Designing a nanobody against an FMN-binding protein

The target is an FMN-binding protein from a Gammaproteobacteria bacterium: MKRLFSNCVLWLALVSSACADTYQSPEDFLRETFAGTVPKPAVLWLTGAVREQTKAILGHEPSQLRVRYWQQGQRSAWILDEIGKEKPITTGIVIDANRIERIRVLAFRESRGWEVRHSFFTDQFKQRGLTEDQKLDGPIDGISGATLSVRALTNLARLALYFHRQIPATTHVTP

The starting nanobody, numbered sequentially rather than by an antibody scheme: QVQLQESGGGLVQPGGSLRLSCAASGTISPYGEMGWYRQAPGKERELVASIIVGIPPKYAESVEGRFTISRDNVKNTLYLQMNSLKPEDTAMYYCRDYLRDSWGQGTQVTVSS

Predicted complex (target, then binder):
């Protein structure tokens, strides 16, 4: 395949874009997040109001029928994909008590926009929450030449915050 | 762009088996959801099965216990093993990548009674 072969070459030349250029596996991200003992994943179904709000946040139809999440106490972890320009960006996001604890690009597969993985950009999301109209509660400075990747990560951050509100409360609260 | 190519359809007698394959070209996330749909003449396209890593597959009630979805991320290929086929399974079968909302061209399965 031309694109897979091209991506392999680009990855070798430009660290940020290779065959499934993975900076951290989802498994390692989850082990790091939960100090080695990763809870069993649960499922959030994207139906009804959740589906409509997902569409509103992303600006397109949801990309999945259901989303895996890992929950422990007030924390949830999410592994989400969103297309930047043409290829998926895989992002790990940890929400703690309705605020972003961490957002990290786990895999990047394009030749442009890789700058969104660096801490100068991702640190802006720390401690951000979601307003009632599903926007981040503070500004995110973009990156010249990475507009589509910036939008993708920003929308995934909003989405993870929204999803966190939709899952069951801690184990101390019964339905 | 991702291109999806289905294969493995054909004519089979009731009670028979077929294995559908969907080869994906282009960049696909191994963590995304993929699925099989089918459309019989005069009916709406319906979900048959979907798969996402780390969670049990989802099946339509009409095929549960008879069909098995699986995925090979090394080969970028989605599979549907169809056993105990019935005339009601006659349809065009489509592969879907949800992330790009991409569909294949379909492969015809015909179960003749």
């Amino acid at each position: 395949m031309k694109r897979l072969f091209s991506n392999c070459v680009l990855w070798l030349a430009l660290v940020s874009s290779a065959c499934a250029d993975t900076y951290q596996s989802p498994e390692d991200f989850l082990r790091e997040t939960f100090a080695g003992t990763v809870p069993k994943p649960a499922v959030l179904w994207l139906t009804g109001a959740v589906r409509e709000q997902t569409k509103a946040i992303l600006g397109h139809e949801p990309s999945q029928l259901r989303v895996r999440y890992w929950q422990q106490g007030q924390r949830s972890a999410w592994i989400l994909d969103e297309i930047g320009k043409e290829k998926p960006i895989t992002t790990g996001i940890v929400i703690d008590a309705n605020r972003i604890e961490r957002i990290r690009v786990l895999a990047f597969r394009e030749s442009r926009g890789w700058e969104v993985r660096h801490s100068f950009f991702t640190d802006q999301f720390k401690q951000r929450g979601l307003t009632e109209d599903q926007k981040l509660d503070g500004p995110i400075d973009g990156i010249s030449g990475a507009t589509l990747s910036v939008r993708a990560l920003t929308n995934l951050a909003r989405l993870a915050l929204y999803f966190h509100r939709q899952i069951p409360a801690t184990t101390h609260v019964t339905p | 762009q991702v291109q999806l190519q289905e294969s493995g359809g054909g004519l089979v007698q009731p009670g028979g088996s077929l294995r559908l394959s969907c080869a994906a070209s282009g960049t696909i996330s191994p963590y995304g959801e993929m699925g099989w749909y089918r459309q019989a003449p005069g009916k709406e396209r319906e979900l048959v099965a979907s798969i996402i890593v780390g969670i049990p597959p989802k099946y339509a009630e009409s095929v549960e216990g008879r069909f098995t979805i699986s995925r090979d991320n090394v080969k970028n290929t989605l599979y549907l093993q169809m056993n105990s086929l019935k005339p009601e399974d006659t349809a065009m079968y489509y592969c879907r990548d949800y992330l790009r909302d991409s569909w294949g061209q379909g492969t015809q399965v015909t179960v003749s009674s």

All structures here are computed, so read every effect on binding as a prediction, not a measurement.

The binder's Tyr98, in CDR3, rests against the target's Gln64 and Leu65. Would the Y98R mutant outcompete the starting design, our first reference? No, it is predicted to lose badly. The model finds no reliable placement for it, perhaps because a flexible, charged chain is a poor substitute for a ring beside leucine.

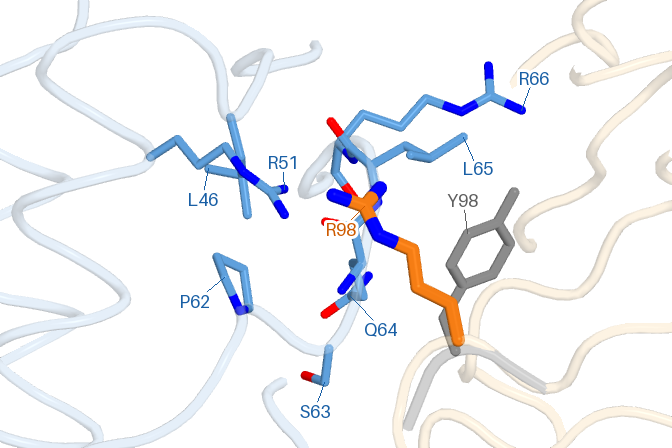
Y98R overlaid on the reference pose near target Gln64, Leu65 and Arg66, with the old side chain gray, the new one orange and target residues blue. Throughout, dashed lines are the polar contacts of just the one model drawn; the text follows the consensus of the predictions, so the two can differ.

Next to Tyr98, the binder's Leu99 nestles among target Ser63, Asp81, Ile83 and Pro88. If we make Y98L and L99Q together, do we lose affinity? Yes, predicted affinity falls steeply, and the pose becomes uncertain. Losing the ring could be responsible, as could putting a polar amide beside Ile83 and Pro88.

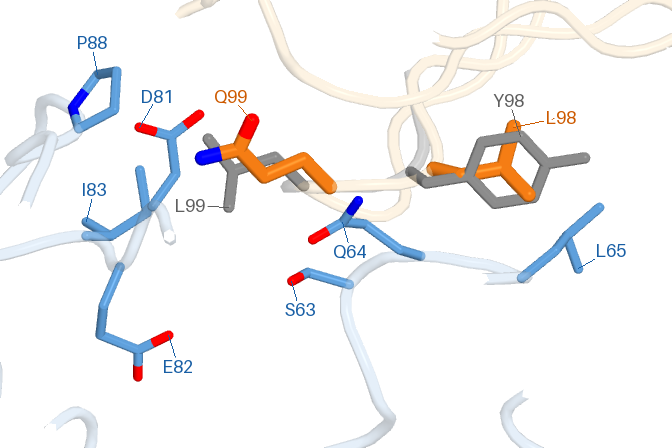
Y98L and L99Q overlaid on the reference pose near target Gln64, Leu65, Ile83 and Pro88.

The binder's Glu33, in CDR1, forms a salt bridge with target Arg66, touches Leu65 and hydrogen-bonds to the backbone of both. Does E33M improve binding? No, modelled binding is far worse, with no dependable pose. Methionine has similar reach but lacks the carboxylate that those polar contacts probably require.

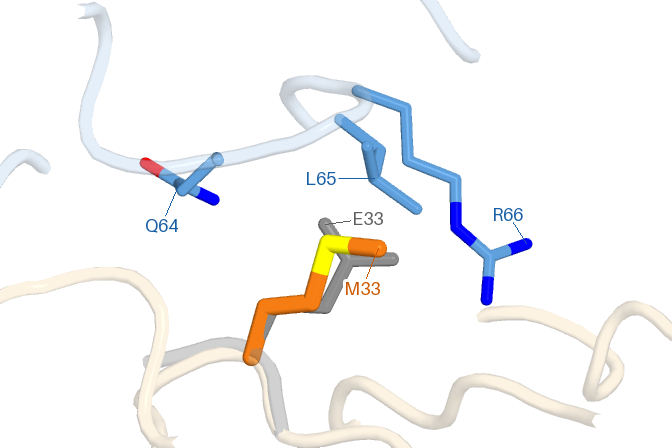
E33M overlaid on the reference pose near target Gln64, Leu65 and Arg66.

The binder's Val53, in CDR2, makes a backbone hydrogen bond to target Arg68. Does V53N help or harm? It harms predicted binding greatly, leaving the placement unresolved. Asparagine could make the same backbone bond, so the contact alone does not explain this. Valine's nonpolar, branched side chain may help hold the loop in shape.

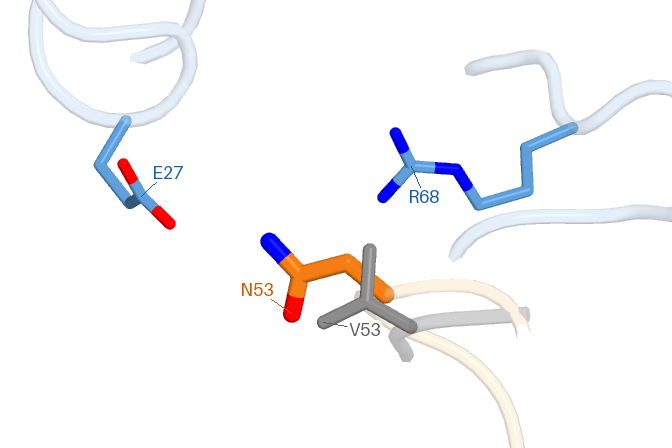
V53N with target Glu27 and Arg68.

Back at the binder's Tyr98, beside target Gln64 and Leu65, would the Y98F mutant outcompete the reference? Yes, the prediction is that it would. Phe98 keeps the Leu65 contact and gives up Gln64. The ring seems to be what matters, and shedding the hydroxyl may suit its nonpolar neighbor. This mutant becomes the reference.

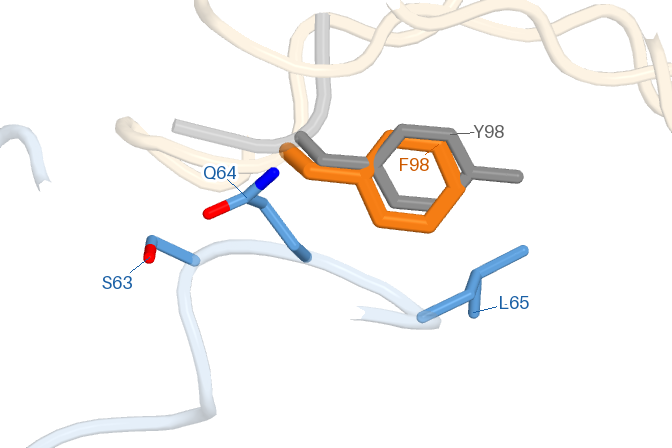
Y98F with target Ser63, Gln64 and Leu65.

The binder's Val53 bonds to target Arg68 through the backbone, while its Asp101, in CDR3, has no lasting target contact. If we make V53I and D101N, do we lose affinity? No, we gain it in the model, and both edits join the reference. Ile53 keeps the bond and Asn101 still makes no stable contact, so the contacts neither explain the gain nor show which edit earns it.

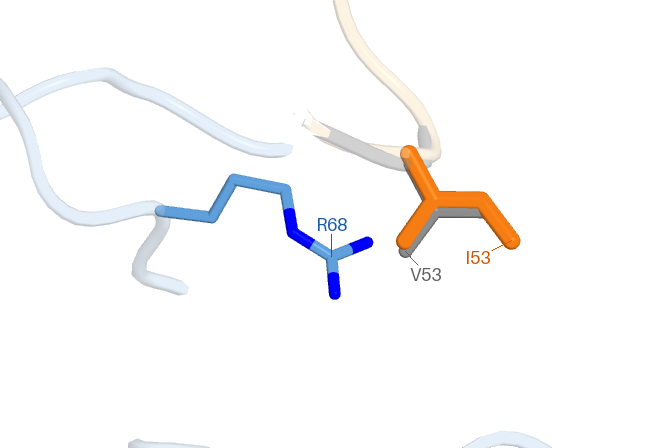
V53I with target Arg68.

In the binder's CDR1, Pro30 only grazes target Arg109, while Tyr31 lies against Pro26 and Thr90. Do P30M and Y31D together improve binding? No, computed binding is much worse, and no convincing pose emerges. Removing proline may loosen the loop, and aspartate cannot cover the surface a ring does. Either could be the cause.

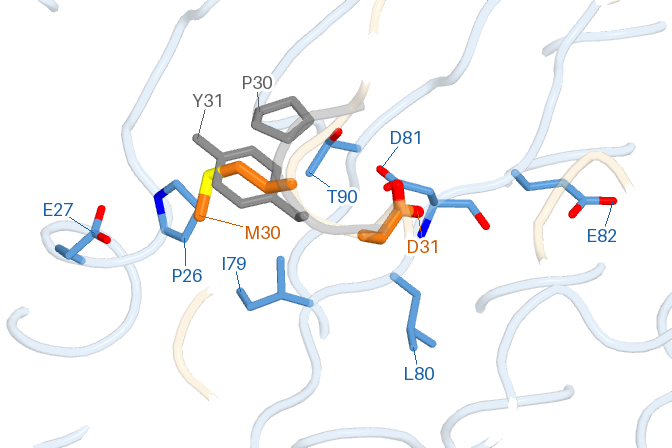
P30M and Y31D overlaid on the reference pose near target Pro26, Asp81 and Thr90.

The binder's Ile53 carries the backbone bond to target Arg68. Does I53L help or harm? It harms predicted binding, though less severely than the earlier losses. Leu53 retains the bond, so the difference may be shape. Valine and isoleucine branch right next to the backbone and favor an extended chain, whereas leucine branches farther out.

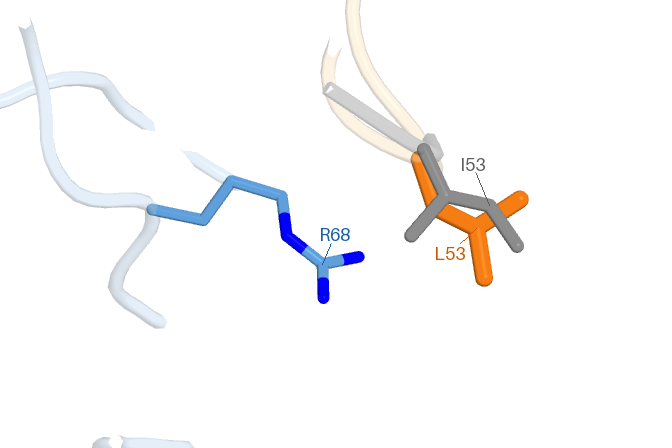
I53L with target Arg68.

The binder's Ile53 bonds to target Arg68, and its Phe98 leans on Leu65. Would a mutant with I53R and F98Q outcompete the reference? No, it is expected to lose by a wide margin, and its pose is unreliable. Positive charge near Arg68 and the loss of the ring beside Leu65 are both plausible causes.

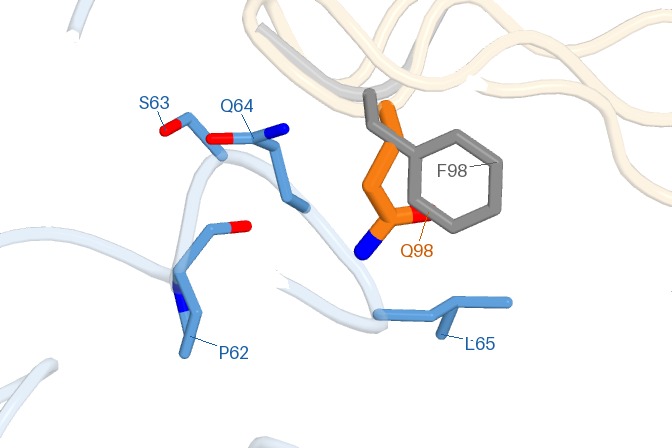
F98Q overlaid on the reference pose near target Ser63, Gln64 and Leu65.

The binder's Leu99 sits among target Ser63, Asp81, Ile83 and Pro88. If we make L99F, do we lose affinity? Yes, modelled affinity drops sharply. Phe99 trades Ser63 for Glu82 and keeps the other neighbors. Elsewhere, binder Ser29 leaves Pro88, and binder Glu33 and Ser50 lose hydrogen bonds to Arg66. The bulkier ring probably nudges the whole binder out of position.

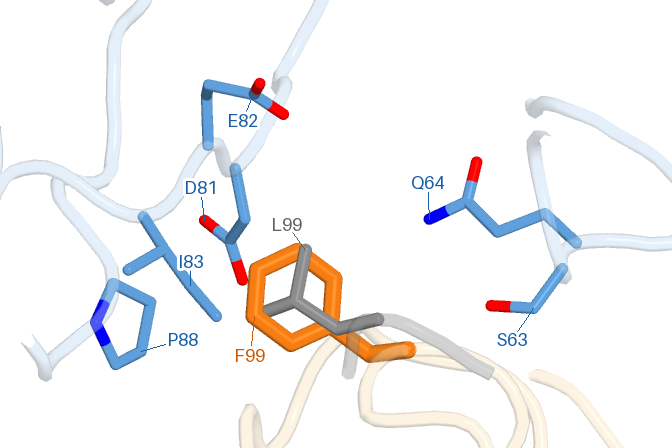
L99F with target Ser63, Asp81, Glu82, Ile83 and Pro88.

The binder's Ser29, in CDR1, hydrogen-bonds to target Asp81 and touches Pro88. Does S29N improve binding? No, it is predicted to bind far worse, and the model cannot place it with confidence. Asparagine can also donate a hydrogen bond, but it may be too large for the spot that serine's hydroxyl fills.

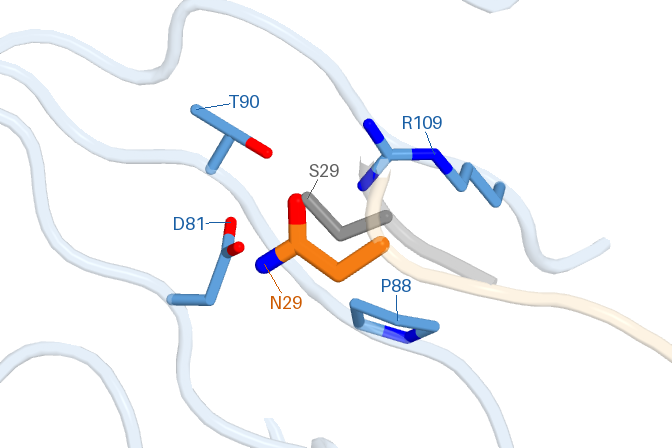
S29N overlaid on the reference pose near target Asp81, Pro88 and Thr90.

The binder's Gly32 just brushes target Asp81, which its Leu99 contacts along with Ser63, Ile83 and Pro88. Do G32Q and L99I together help or harm? They do great harm to computed binding. Gln32 now presses on Asp81. Ile99 keeps Asp81 and makes a backbone hydrogen bond to Ser63, but loses Ile83 and Pro88. Binder Ser50 also loses its bond to Arg66. Crowding at 32 or the altered branching at 99 could be responsible.

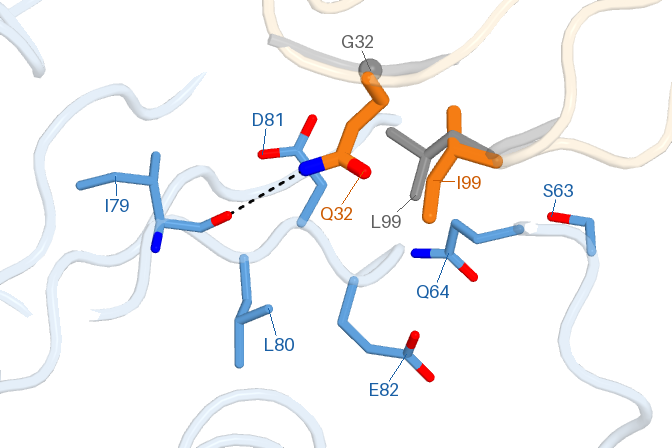
G32Q and L99I near target Ser63, Asp81 and Glu82, with the old binder overlaid on the new pose.

The binder's Arg100, in CDR3, touches target Ile83 and hydrogen-bonds to the backbone of Glu86. Would the R100Y mutant outcompete the reference? Yes, the model expects it to. Tyr100 gives up the hydrogen bond but lies against both Ile83 and Pro88, a nonpolar patch that likely suits a ring better than a charged chain. The reference takes on this edit.

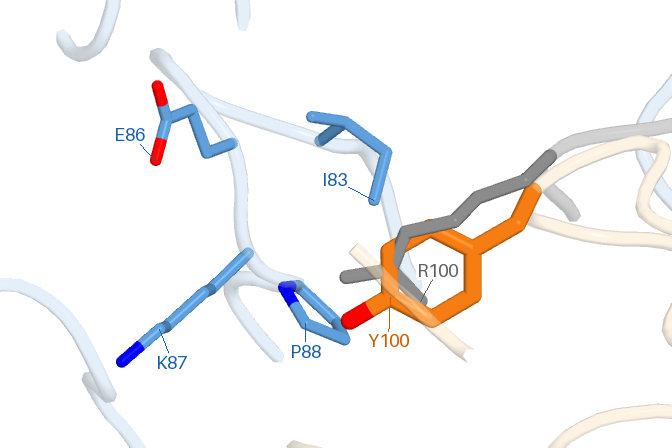
R100Y with target Ile83, Glu86, Lys87 and Pro88.

The binder's Phe98 covers target Leu65, and its Tyr100 covers Ile83 and Pro88. If we make F98S and Y100F, do we lose affinity? Yes, predicted affinity falls a long way. Ser98 touches Gln64 and makes a backbone hydrogen bond to Ser63 but leaves Leu65, while Phe100 keeps only Pro88. Binder Ser50 and Ile52 gain contacts with Arg66 and Arg68 respectively, while binder Thr27 loses Arg109 and Ile55 loses Arg66. The new contacts apparently cannot replace the lost packing, though neither edit can be blamed alone.

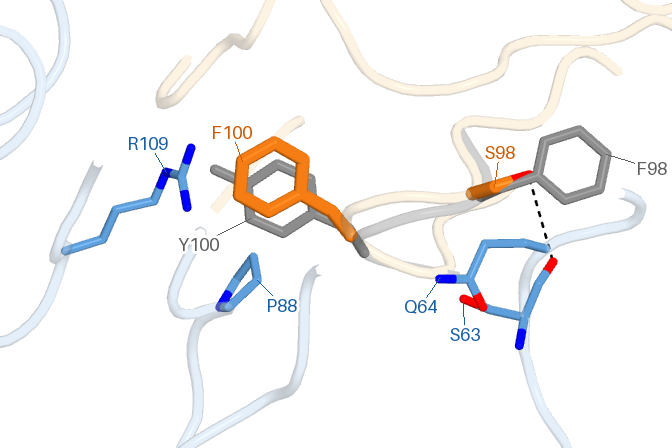
F98S and Y100F near target Ser63, Gln64 and Pro88, with the old binder overlaid on the new pose.

In the reference, the binder's Glu33 touches target Gln64 and Leu65, hydrogen-bonds to the Leu65 backbone and pairs with Arg66. Does E33V improve binding? No, modelled binding is far worse, with no trustworthy pose. As with methionine, the missing carboxylate is the likely reason.

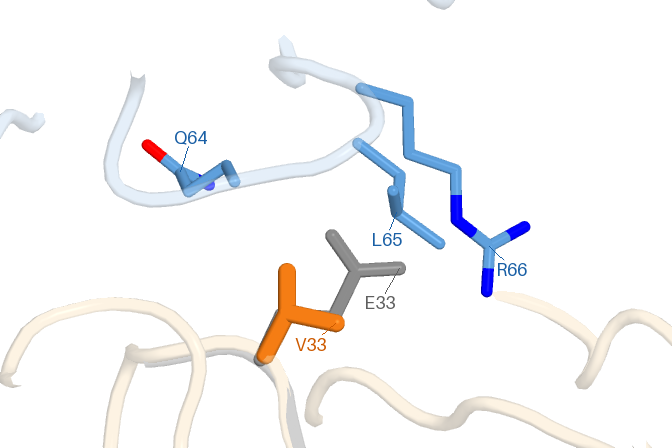
E33V overlaid on the reference pose near target Gln64, Leu65 and Arg66.

The best design overall carries V53I, Y98F, R100Y and D101N. It is predicted to bind far better than the start, with a confidently modelled interface. Its sequence is: QVQLQESGGGLVQPGGSLRLSCAASGTISPYGEMGWYRQAPGKERELVASIIIGIPPKYAESVEGRFTISRDNVKNTLYLQMNSLKPEDTAMYYCRDFLYNSWGQGTQVTVSS

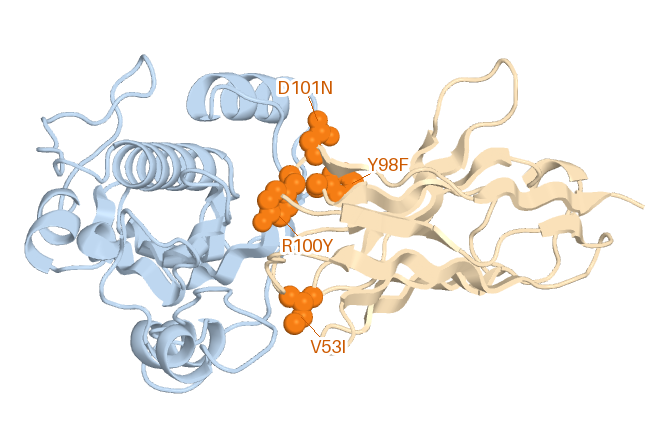
The final complex, with the target pale blue, the binder pale orange and the changed side chains as orange spheres.

So what does this target want from a binder? Around target Leu65 and Arg66, the predictions favor glutamate at binder position 33 and an aromatic ring at 98, with phenylalanine ahead of tyrosine. Around target Asp81, Ile83 and Pro88, they favor a small serine at 29, leucine at 99 and tyrosine at 100. Beside target Arg68, they favor a nonpolar residue at 53 that branches next to the backbone, such as isoleucine or valine.

The binder's Pro30, Tyr31 and Gly32 look worth keeping, although they are changed only in paired edits. Its Thr27, Leu47, Ser50, Ile55, Pro56 and Lys58 also contact the target but go untested. The predictions argue against nonpolar replacements at 33, arginine at 98, asparagine at 29 or 53, leucine at 53 and a bulky ring at 99.